# A nanobody against ferrous iron transport protein A

The nanobody covered a surface of ferrous iron transport protein A, from Spirochaetota, where a helix bearing both leucines and charged side chains lay beside largely nonpolar loops and neighbouring strands. Every structure and binding outcome described here was computed rather than measured.

Target sequence: MSLEALEKGKRAVVARIEGGLYAREKLLELGVVPGVPVRKLQGGRNGTVLVEVLGSQVMIGHGLAAKVMLG

Starting nanobody: QVQLQESGGGLVQAGGSLRLSCAASGTISNILFMGWYRQAPGKERELVAGIPASDKKIYADSVKSRFTISRDNAKNTVYLQMNSLKPEDTAVYYCAALKRGGTLDIYWGQGTQVTVSS

Predicted complex (target, then binder):
């Protein structure tokens, strides 16, 4: 299941990151790292997702959110 | 294969400081991220600080301004300077490296205990 598909309000732990080197580097810079819990605060399937990670709220584009696999 | 060797843990009074070190060895090419996680009793392991290959440092809000992560590329070593320590910082601290593979492969150190007394 990807972060894109995660239900609003739900919390999960990042299991792995897919995609090319650019996507991986961008997600790592946002603190979206394997072993880190994330909570989806807002966002639809076709829009930017708002997530809580490392105590902060970050906006993640739909394409990048689809590359974040949850455990 | 990456081997991670941690050092610098111990017992310290609240308000004190510690410096953790993590030396990476083995096949260390293609490491995309090095950092520190911690796990307190009864809690989930959480990321404390990290250095992606871009050197854009990452901190958990709970340690921001008190902890500083740094890297010595010549020694393949990452440091965590922990200042103004609080009892809630008590945990086992784990070094982690994320290496490029099919996705990202995670390598863990064995952990070092940090205990902050009040």
């Amino acid at each position: 299941m990807s972060l894109e598909a995660l239900e609003k309000g739900k919390r999960a732990v990042v299991a792995r990151i897919e995609g090319g080197l650019y996507a991986r580097e961008k997600l790592l810079e946002l603190g979206v790292v394997p072993g880190v819990p994330v909570r989806k605060l807002q966002g639809g399937r076709n829009g930017t997702v708002l997530v809580e990670v490392l105590g902060s709220q970050v906006m993640i584009g739909h394409g990048l959110a689809a590359k974040v696999m949850l455990g | 294969q990456v081997q991670l060797q941690e050092s610098g843990g111990g017992l310290v009074q609240a308000g004190g400081s510690l410096r953790l070190s993590c030396a990476a060895s083995g096949t260390i090419s293609n490491i995309l991220f090095m950092g520190w996680y911690r796990q307190a009793p009864g809690k989930e392991r959480e990321l404390v600080a990290g250095i992606p290959a871009s050197d854009k440092k990452i901190y958990a809000d709970s340690v921001k301004s008190r902890f500083t992560i740094s890297r010595d590329n010549a020694k393949n070593t990452v440091y965590l300077q922990m200042n103004s320590l609080k009892p809630e910082d008590t945990a086992v601290y784990y070094c982690a490296a994320l290496k490029r593979g099919g996705t990202l492969d995670i390598y863990w150190g064995q952990g070092t205990q940090v205990t902050v007394s009040s």

Numbering runs sequentially along each chain, not by an antibody scheme. At the start, binder Leu32 in CDR1 lay against Leu21 of the target helix, while CDR2 met target Glu29 and Gly31. CDR3 reached target Arg16, Ile17, Arg24 and Pro34, and the framework extended over target Val36 and Leu54. Each design introduced substitutions into the working design, meaning the best nanobody up to that point.

## CDR1 and CDR2 beside the helix

Phe33Ile was expected to reduce affinity. The CDR1 phenylalanine had rested on target Val33, and with isoleucine the nanobody could not be placed reliably. A side chain branched close to the backbone may have fitted poorly here, although there were no dependable new contacts to confirm this.

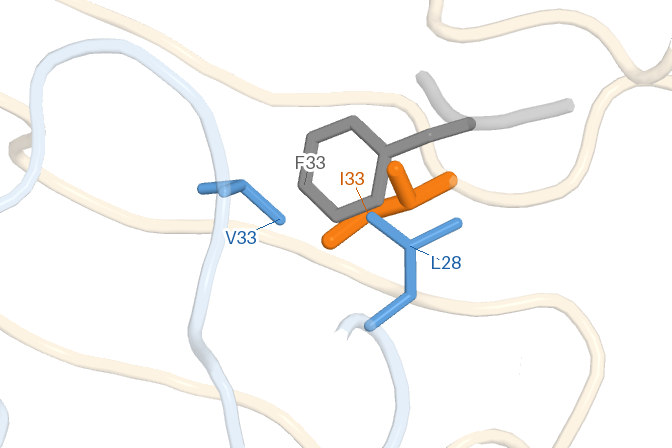
Phe33Ile is shown near target Leu28 and Val33, with the old side chain gray, the new one orange and target residues blue. Dashes in these pictures mark polar contacts in a single prediction; the discussion ignores those that don't recur across predictions.

Leu32Phe+Ile58Ala was also expected to hurt. Binder Leu32 had touched target Leu21, and binder Ile58 in CDR2 had covered target Glu29 and Gly31. Afterwards the binding mode was uncertain. Either crowding by the aromatic ring or a gap left by alanine could have been responsible.

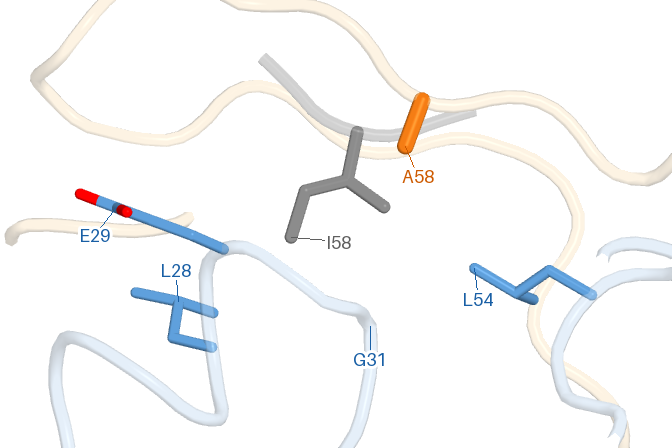
Ile58Ala is shown with target Leu28, Glu29, Gly31 and Leu54.

## CDR3 at the strand and CDR2 at the loop

Thr103Ser+Leu104Thr left expected affinity about the same and was not kept. In CDR3, serine preserved the contact that threonine had made with target Arg16. Binder Thr104 gave up the leucine's contacts with target Ile17 and Arg24, which suggested that a large nonpolar side chain was dispensable there.

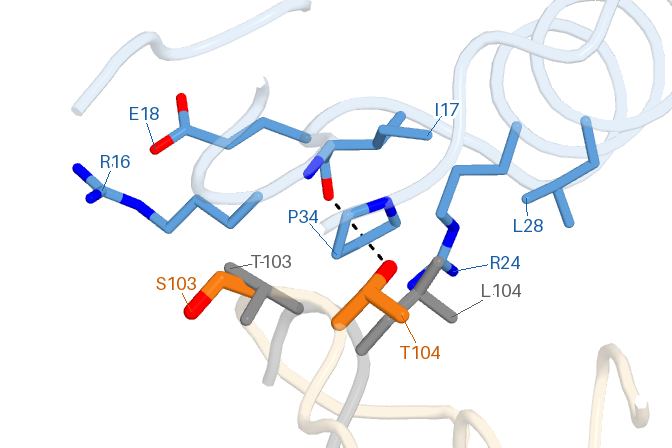
Thr103Ser+Leu104Thr is shown near target Arg16, Ile17 and Arg24.

Ile58Leu+Gly101Ser+Leu104Thr was expected to enhance affinity and became the working design. Binder Leu58 stayed on target Gly31 but left Glu29. Binder Ser101 only grazed target Arg24, as glycine had, and binder Thr104 again found no stable partner.

The gains appeared elsewhere: binder Leu32 and Phe33 reached target Leu28, and binder Arg100 met target Leu21, although a backbone hydrogen bond between binder Asp61 and target Leu54 disappeared. The nanobody may have settled more closely onto the helix's leucines, but no single substitution could be credited.

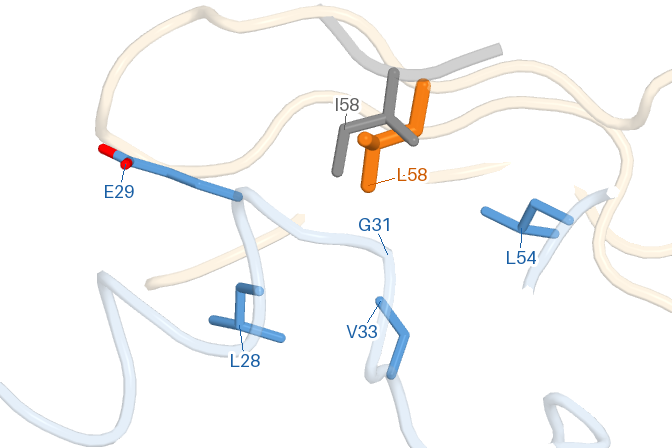
Ile58Leu is shown among target Leu28, Glu29, Gly31, Val33 and Leu54.

## The face of the helix

With Leu32Ile, little change in affinity was expected, and leucine stayed. It had spanned target Leu21, Arg24 and Leu28, whereas isoleucine reached only Leu28. The backbone of binder Arg100 also lost its hydrogen bond to target Arg24. The contacts did not explain why these losses were tolerated.

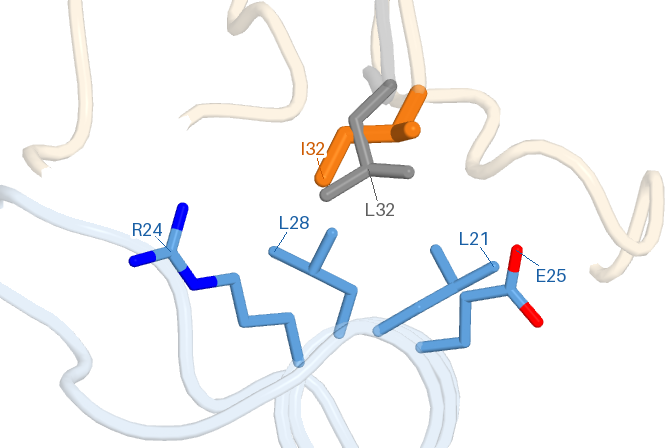
Leu32Ile is shown against target Leu21, Arg24, Glu25 and Leu28.

Lys56Tyr+Leu98Val+Asp105His was expected to reduce affinity sharply. Binder Lys56 in CDR2 had lain against target Glu29. In CDR3, Leu98 had bridged target Leu28 and Pro34, while binder Asp105 had no lasting contact. No reliable complex emerged for the variant. Valine may have been too short for that bridge, but the other substitutions each removed a charge and could have mattered as much.

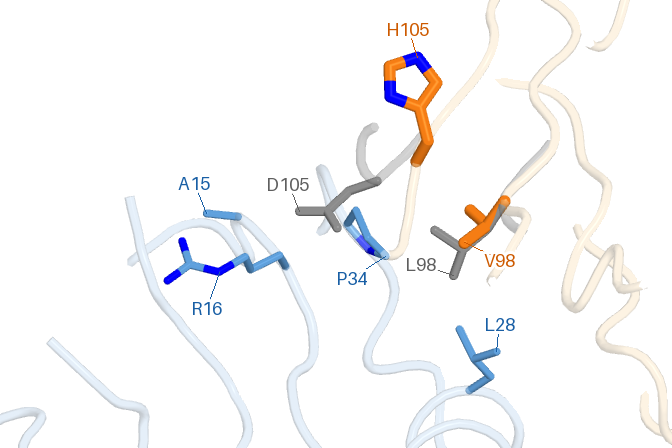
Leu98Val+Asp105His is overlaid on the earlier design's pose, near target Ala15, Arg16, Leu28 and Pro34.

Ser101His+Asp105Leu, both in CDR3, was expected to hurt greatly. Binder Ser101 had only brushed target Arg24, and the aspartate had no regular partner on the target, so lost contacts could not explain why the nanobody's placement became uncertain. Both designs that replaced Asp105 fared badly, hinting at a role in loop shape or charge balance, though neither isolated it.

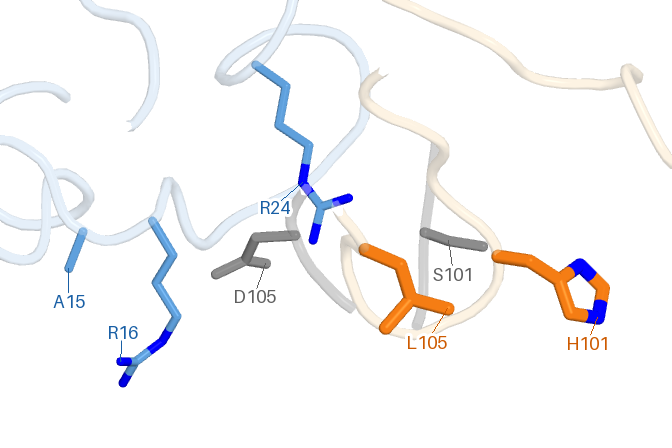
Ser101His+Asp105Leu is overlaid on the earlier design's pose, beside target Ala15, Arg16 and Arg24.

A large reduction in affinity was also expected from Pro52Asp+Arg100His. Binder Pro52 in CDR2 had sat on target Leu28, and binder Arg100 had lain along target Leu21 while its backbone hydrogen-bonded to target Arg24. The variant had no dependable pose. Burying a carboxylate beside leucine is generally costly, and histidine lacks arginine's reach and persistent positive charge, so either substitution was a plausible cause.

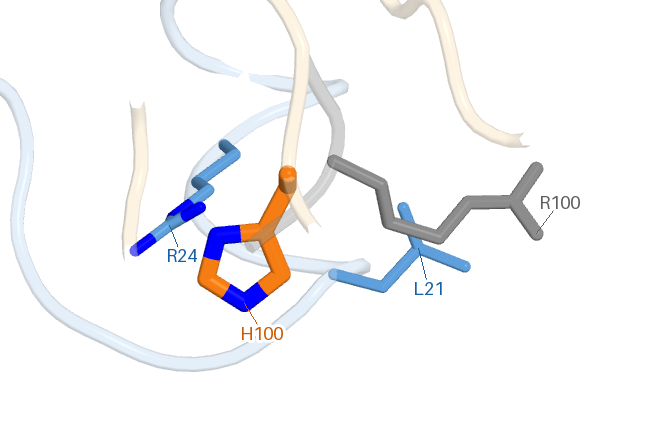
Arg100His is overlaid on the earlier design's pose, next to target Leu21 and Arg24.

## Around target Val33 and Pro34

Phe33Gly was expected to make little difference and was not carried forward. The ring had contacted target Leu28 and Val33, while glycine scarcely reached Leu28. Binder Ser54 also stopped packing against target Glu29. Possibly in compensation, framework Lys64 gained a hydrogen bond to the backbone of target Leu54, and binder Ile106 closed onto target Pro34. The earlier isoleucine result therefore looked more like a problem of shape than of lost bulk, though it arose in a different working design.

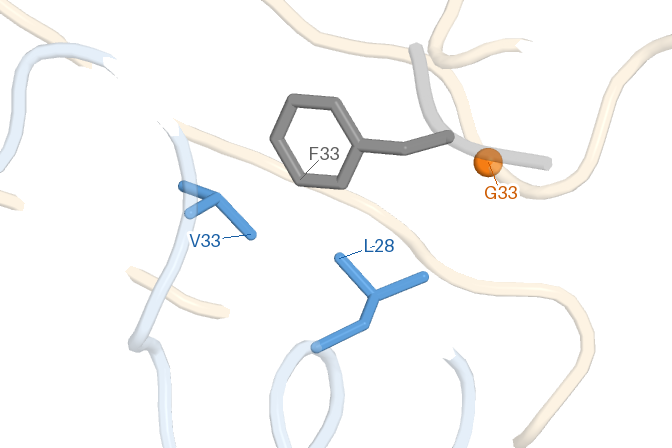
Phe33Gly is shown beside target Leu28 and Val33.

Ile106Leu was expected to help, and it entered the working design. Isoleucine at this CDR3 position had only skimmed target Pro34, but leucine packed against the ring, while binder Leu98 lost that contact. Elsewhere in the loop, the backbone of Lys99 hydrogen-bonded to target Arg24, and binder Arg100 formed a salt bridge with target Glu25. Moving the side-chain branch outward may have let CDR3 sit better against both proline and helix.

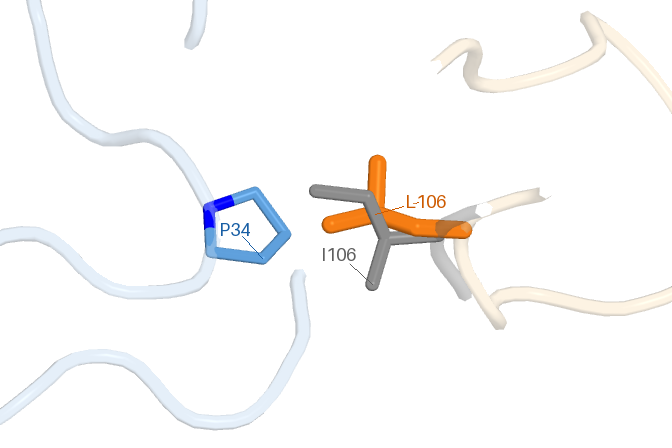
Ile106Leu is shown with target Pro34.

## CDR2 and CDR3 along the helix

Pro52Met+Arg100Ile+Ser101Asp was expected to reduce affinity substantially. Methionine extended the proline's contact with target Leu28 to include Glu25 and Glu29. Binder Ile100 still touched target Leu21 and kept the backbone bond to target Arg24, but could not form the salt bridge with target Glu25. Binder Asp101 lost the serine's faint contact with target Arg24. Removing a positive charge and adding a negative one near the helix's glutamates may have outweighed the extra packing.

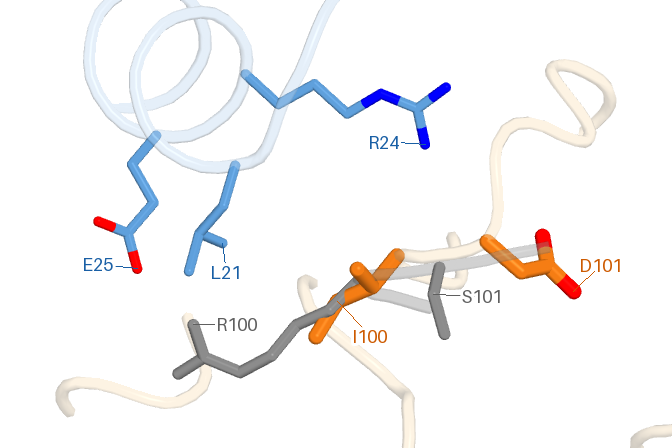
Arg100Ile+Ser101Asp is shown near target Leu21, Arg24 and Glu25.

Pro52Leu+Leu98Ile was expected to enhance affinity, and both substitutions joined the working design. Binder Leu52 kept the contact with target Leu28 and added Glu29. Binder Ile98 also held target Leu28, while exchanging target Ile17 for Pro34. Binder Thr104 now lay against target Ile17 and Arg24 and hydrogen-bonded to the Ile17 backbone. Some packing was lost, including that of binder Leu32 on target Arg24 and binder Phe33 on target Leu28. The pair seemed to improve the nonpolar fit around Leu28, though their separate contributions were unknown.

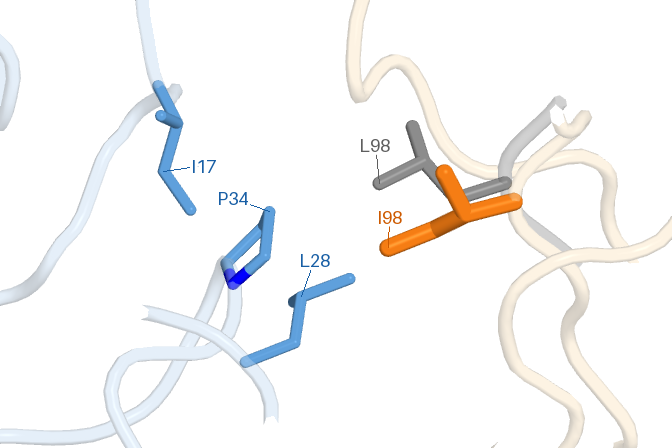
Leu98Ile is shown among target Ile17, Leu28 and Pro34.

## Around target Leu21 and Glu25

Leu32Pro+Phe33Leu+Gly102Ala was expected to hurt severely. Binder Leu32 had covered target Leu21, Glu25 and Leu28, but proline made only glancing contact with Leu28. Binder Leu33 preserved the contact with target Val33, and binder Ala102 brushed target Ile17, Glu18 and Gly19 instead of Arg24. Lost helix coverage was a plausible cause, as was the backbone restriction that comes from adding proline or replacing glycine.

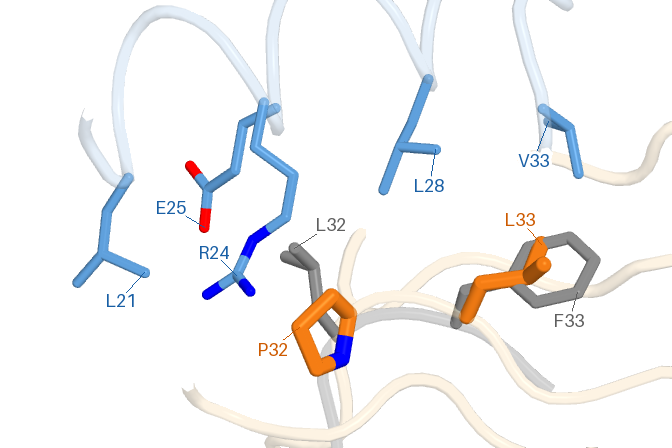
Leu32Pro+Phe33Leu is shown with target Leu21, Arg24, Glu25, Leu28 and Val33.

Leu32Ile, made alone in this working design, was expected to reduce affinity. Isoleucine again reached only target Leu28, this time giving up Leu21 and Glu25. New contacts, including a hydrogen bond from binder Lys56 to the backbone of target Glu29, apparently did not compensate. Because the same substitution had earlier been neutral, the value of leucine's reach seemed to depend on the surrounding interface.

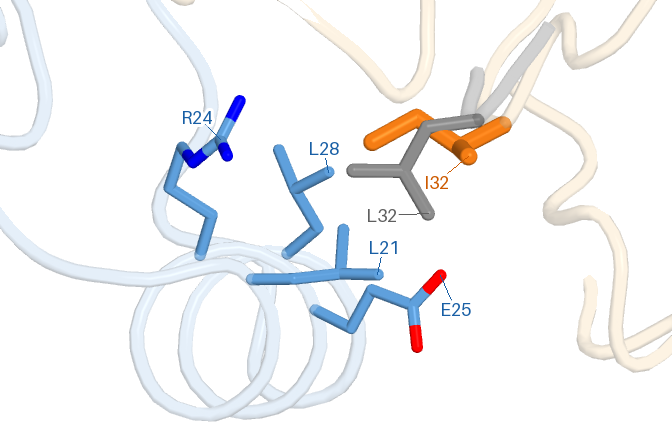
Leu32Ile is shown beside target Leu21, Arg24, Glu25 and Leu28.

Leu32Ile+Thr104Ser was likewise expected to hurt. Binder position 32 lost the same helix contacts. Serine kept the hydrogen bond to the backbone of target Ile17 but, lacking threonine's methyl group, no longer packed against target Ile17 and Arg24. Since Leu32Ile alone had a similar outcome, any further cost of serine was unclear.

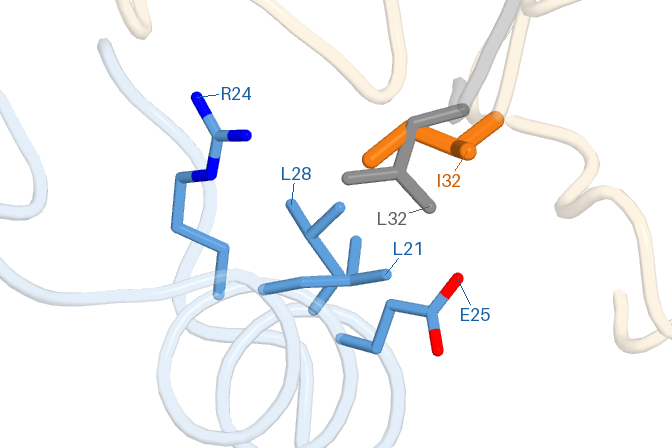
The Leu32Ile substitution of this pair is shown with target Leu21, Arg24, Glu25 and Leu28.

For Lys99Trp+Arg100Trp, a steep reduction in affinity was expected. Binder Lys99 had lightly touched target Arg24, and its replacement found no consistent partner. Binder Trp100 lay over target Gly20, Leu21 and Arg24, but lost both the salt bridge to target Glu25 and the backbone hydrogen bond to Arg24. Binder Leu32, Thr104 and Leu106 also lost packing. The bulky rings may have displaced CDR3, in addition to removing positive charge from it.

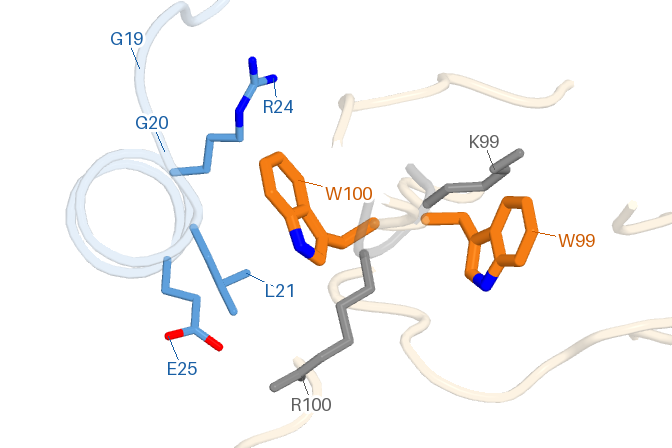
Lys99Trp+Arg100Trp is shown near target Gly19, Gly20, Leu21, Arg24 and Glu25.

## The whole interface

The best design overall carried Pro52Leu+Ile58Leu+Leu98Ile+Gly101Ser+Leu104Thr+Ile106Leu, which together were expected to enhance affinity greatly over the starting nanobody. Its interface was predicted with confidence.

Final nanobody: QVQLQESGGGLVQAGGSLRLSCAASGTISNILFMGWYRQAPGKERELVAGILASDKKLYADSVKSRFTISRDNAKNTVYLQMNSLKPEDTAVYYCAAIKRSGTTDLYWGQGTQVTVSS

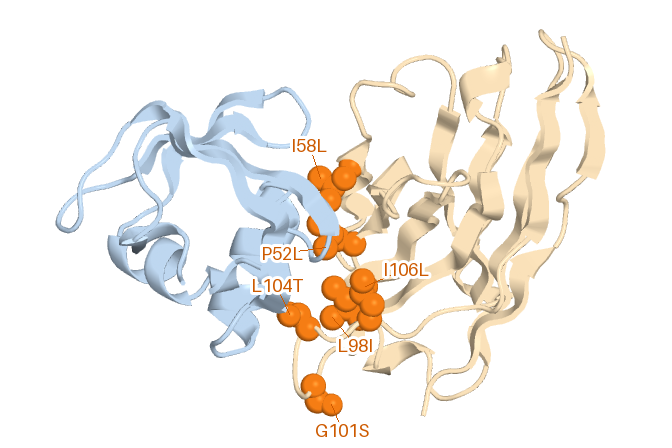
The final complex is shown with the target pale blue, the binder pale orange and side chains that differ from the start as orange spheres.

The predictions favored medium-sized aliphatic side chains over the target's helix and adjoining loop. Binder Leu32, Leu52 and Ile98 surrounded target Leu28, binder Ile98 and Leu106 covered target Pro34, and binder Leu58 lay on target Gly31. Branching mattered: single substitutions favored leucine over isoleucine at binder position 106 and, in the final setting, at position 32.

Around that core, the favored design placed binder Arg100 where it could both lie on target Leu21 and pair with target Glu25. Small hydroxyl-bearing residues, binder Thr104 and Ser54, hydrogen-bonded to the target's Ile17 backbone and Glu29, respectively. The framework, never varied, supplied Leu47 against target Val36 and Leu54, and hydrogen bonds from Tyr37 and Lys64 to the target backbone. Binder position 33 tolerated glycine in one setting but disfavored isoleucine in another.

The predictions went strongly against every design that replaced binder Arg100 or Asp105, put aspartate at position 52 or 101, or put proline at position 32, although each of these came with other substitutions. Overall, they favored a close nonpolar fit around target Leu28 and Pro34, with the charges of CDR3 left in place.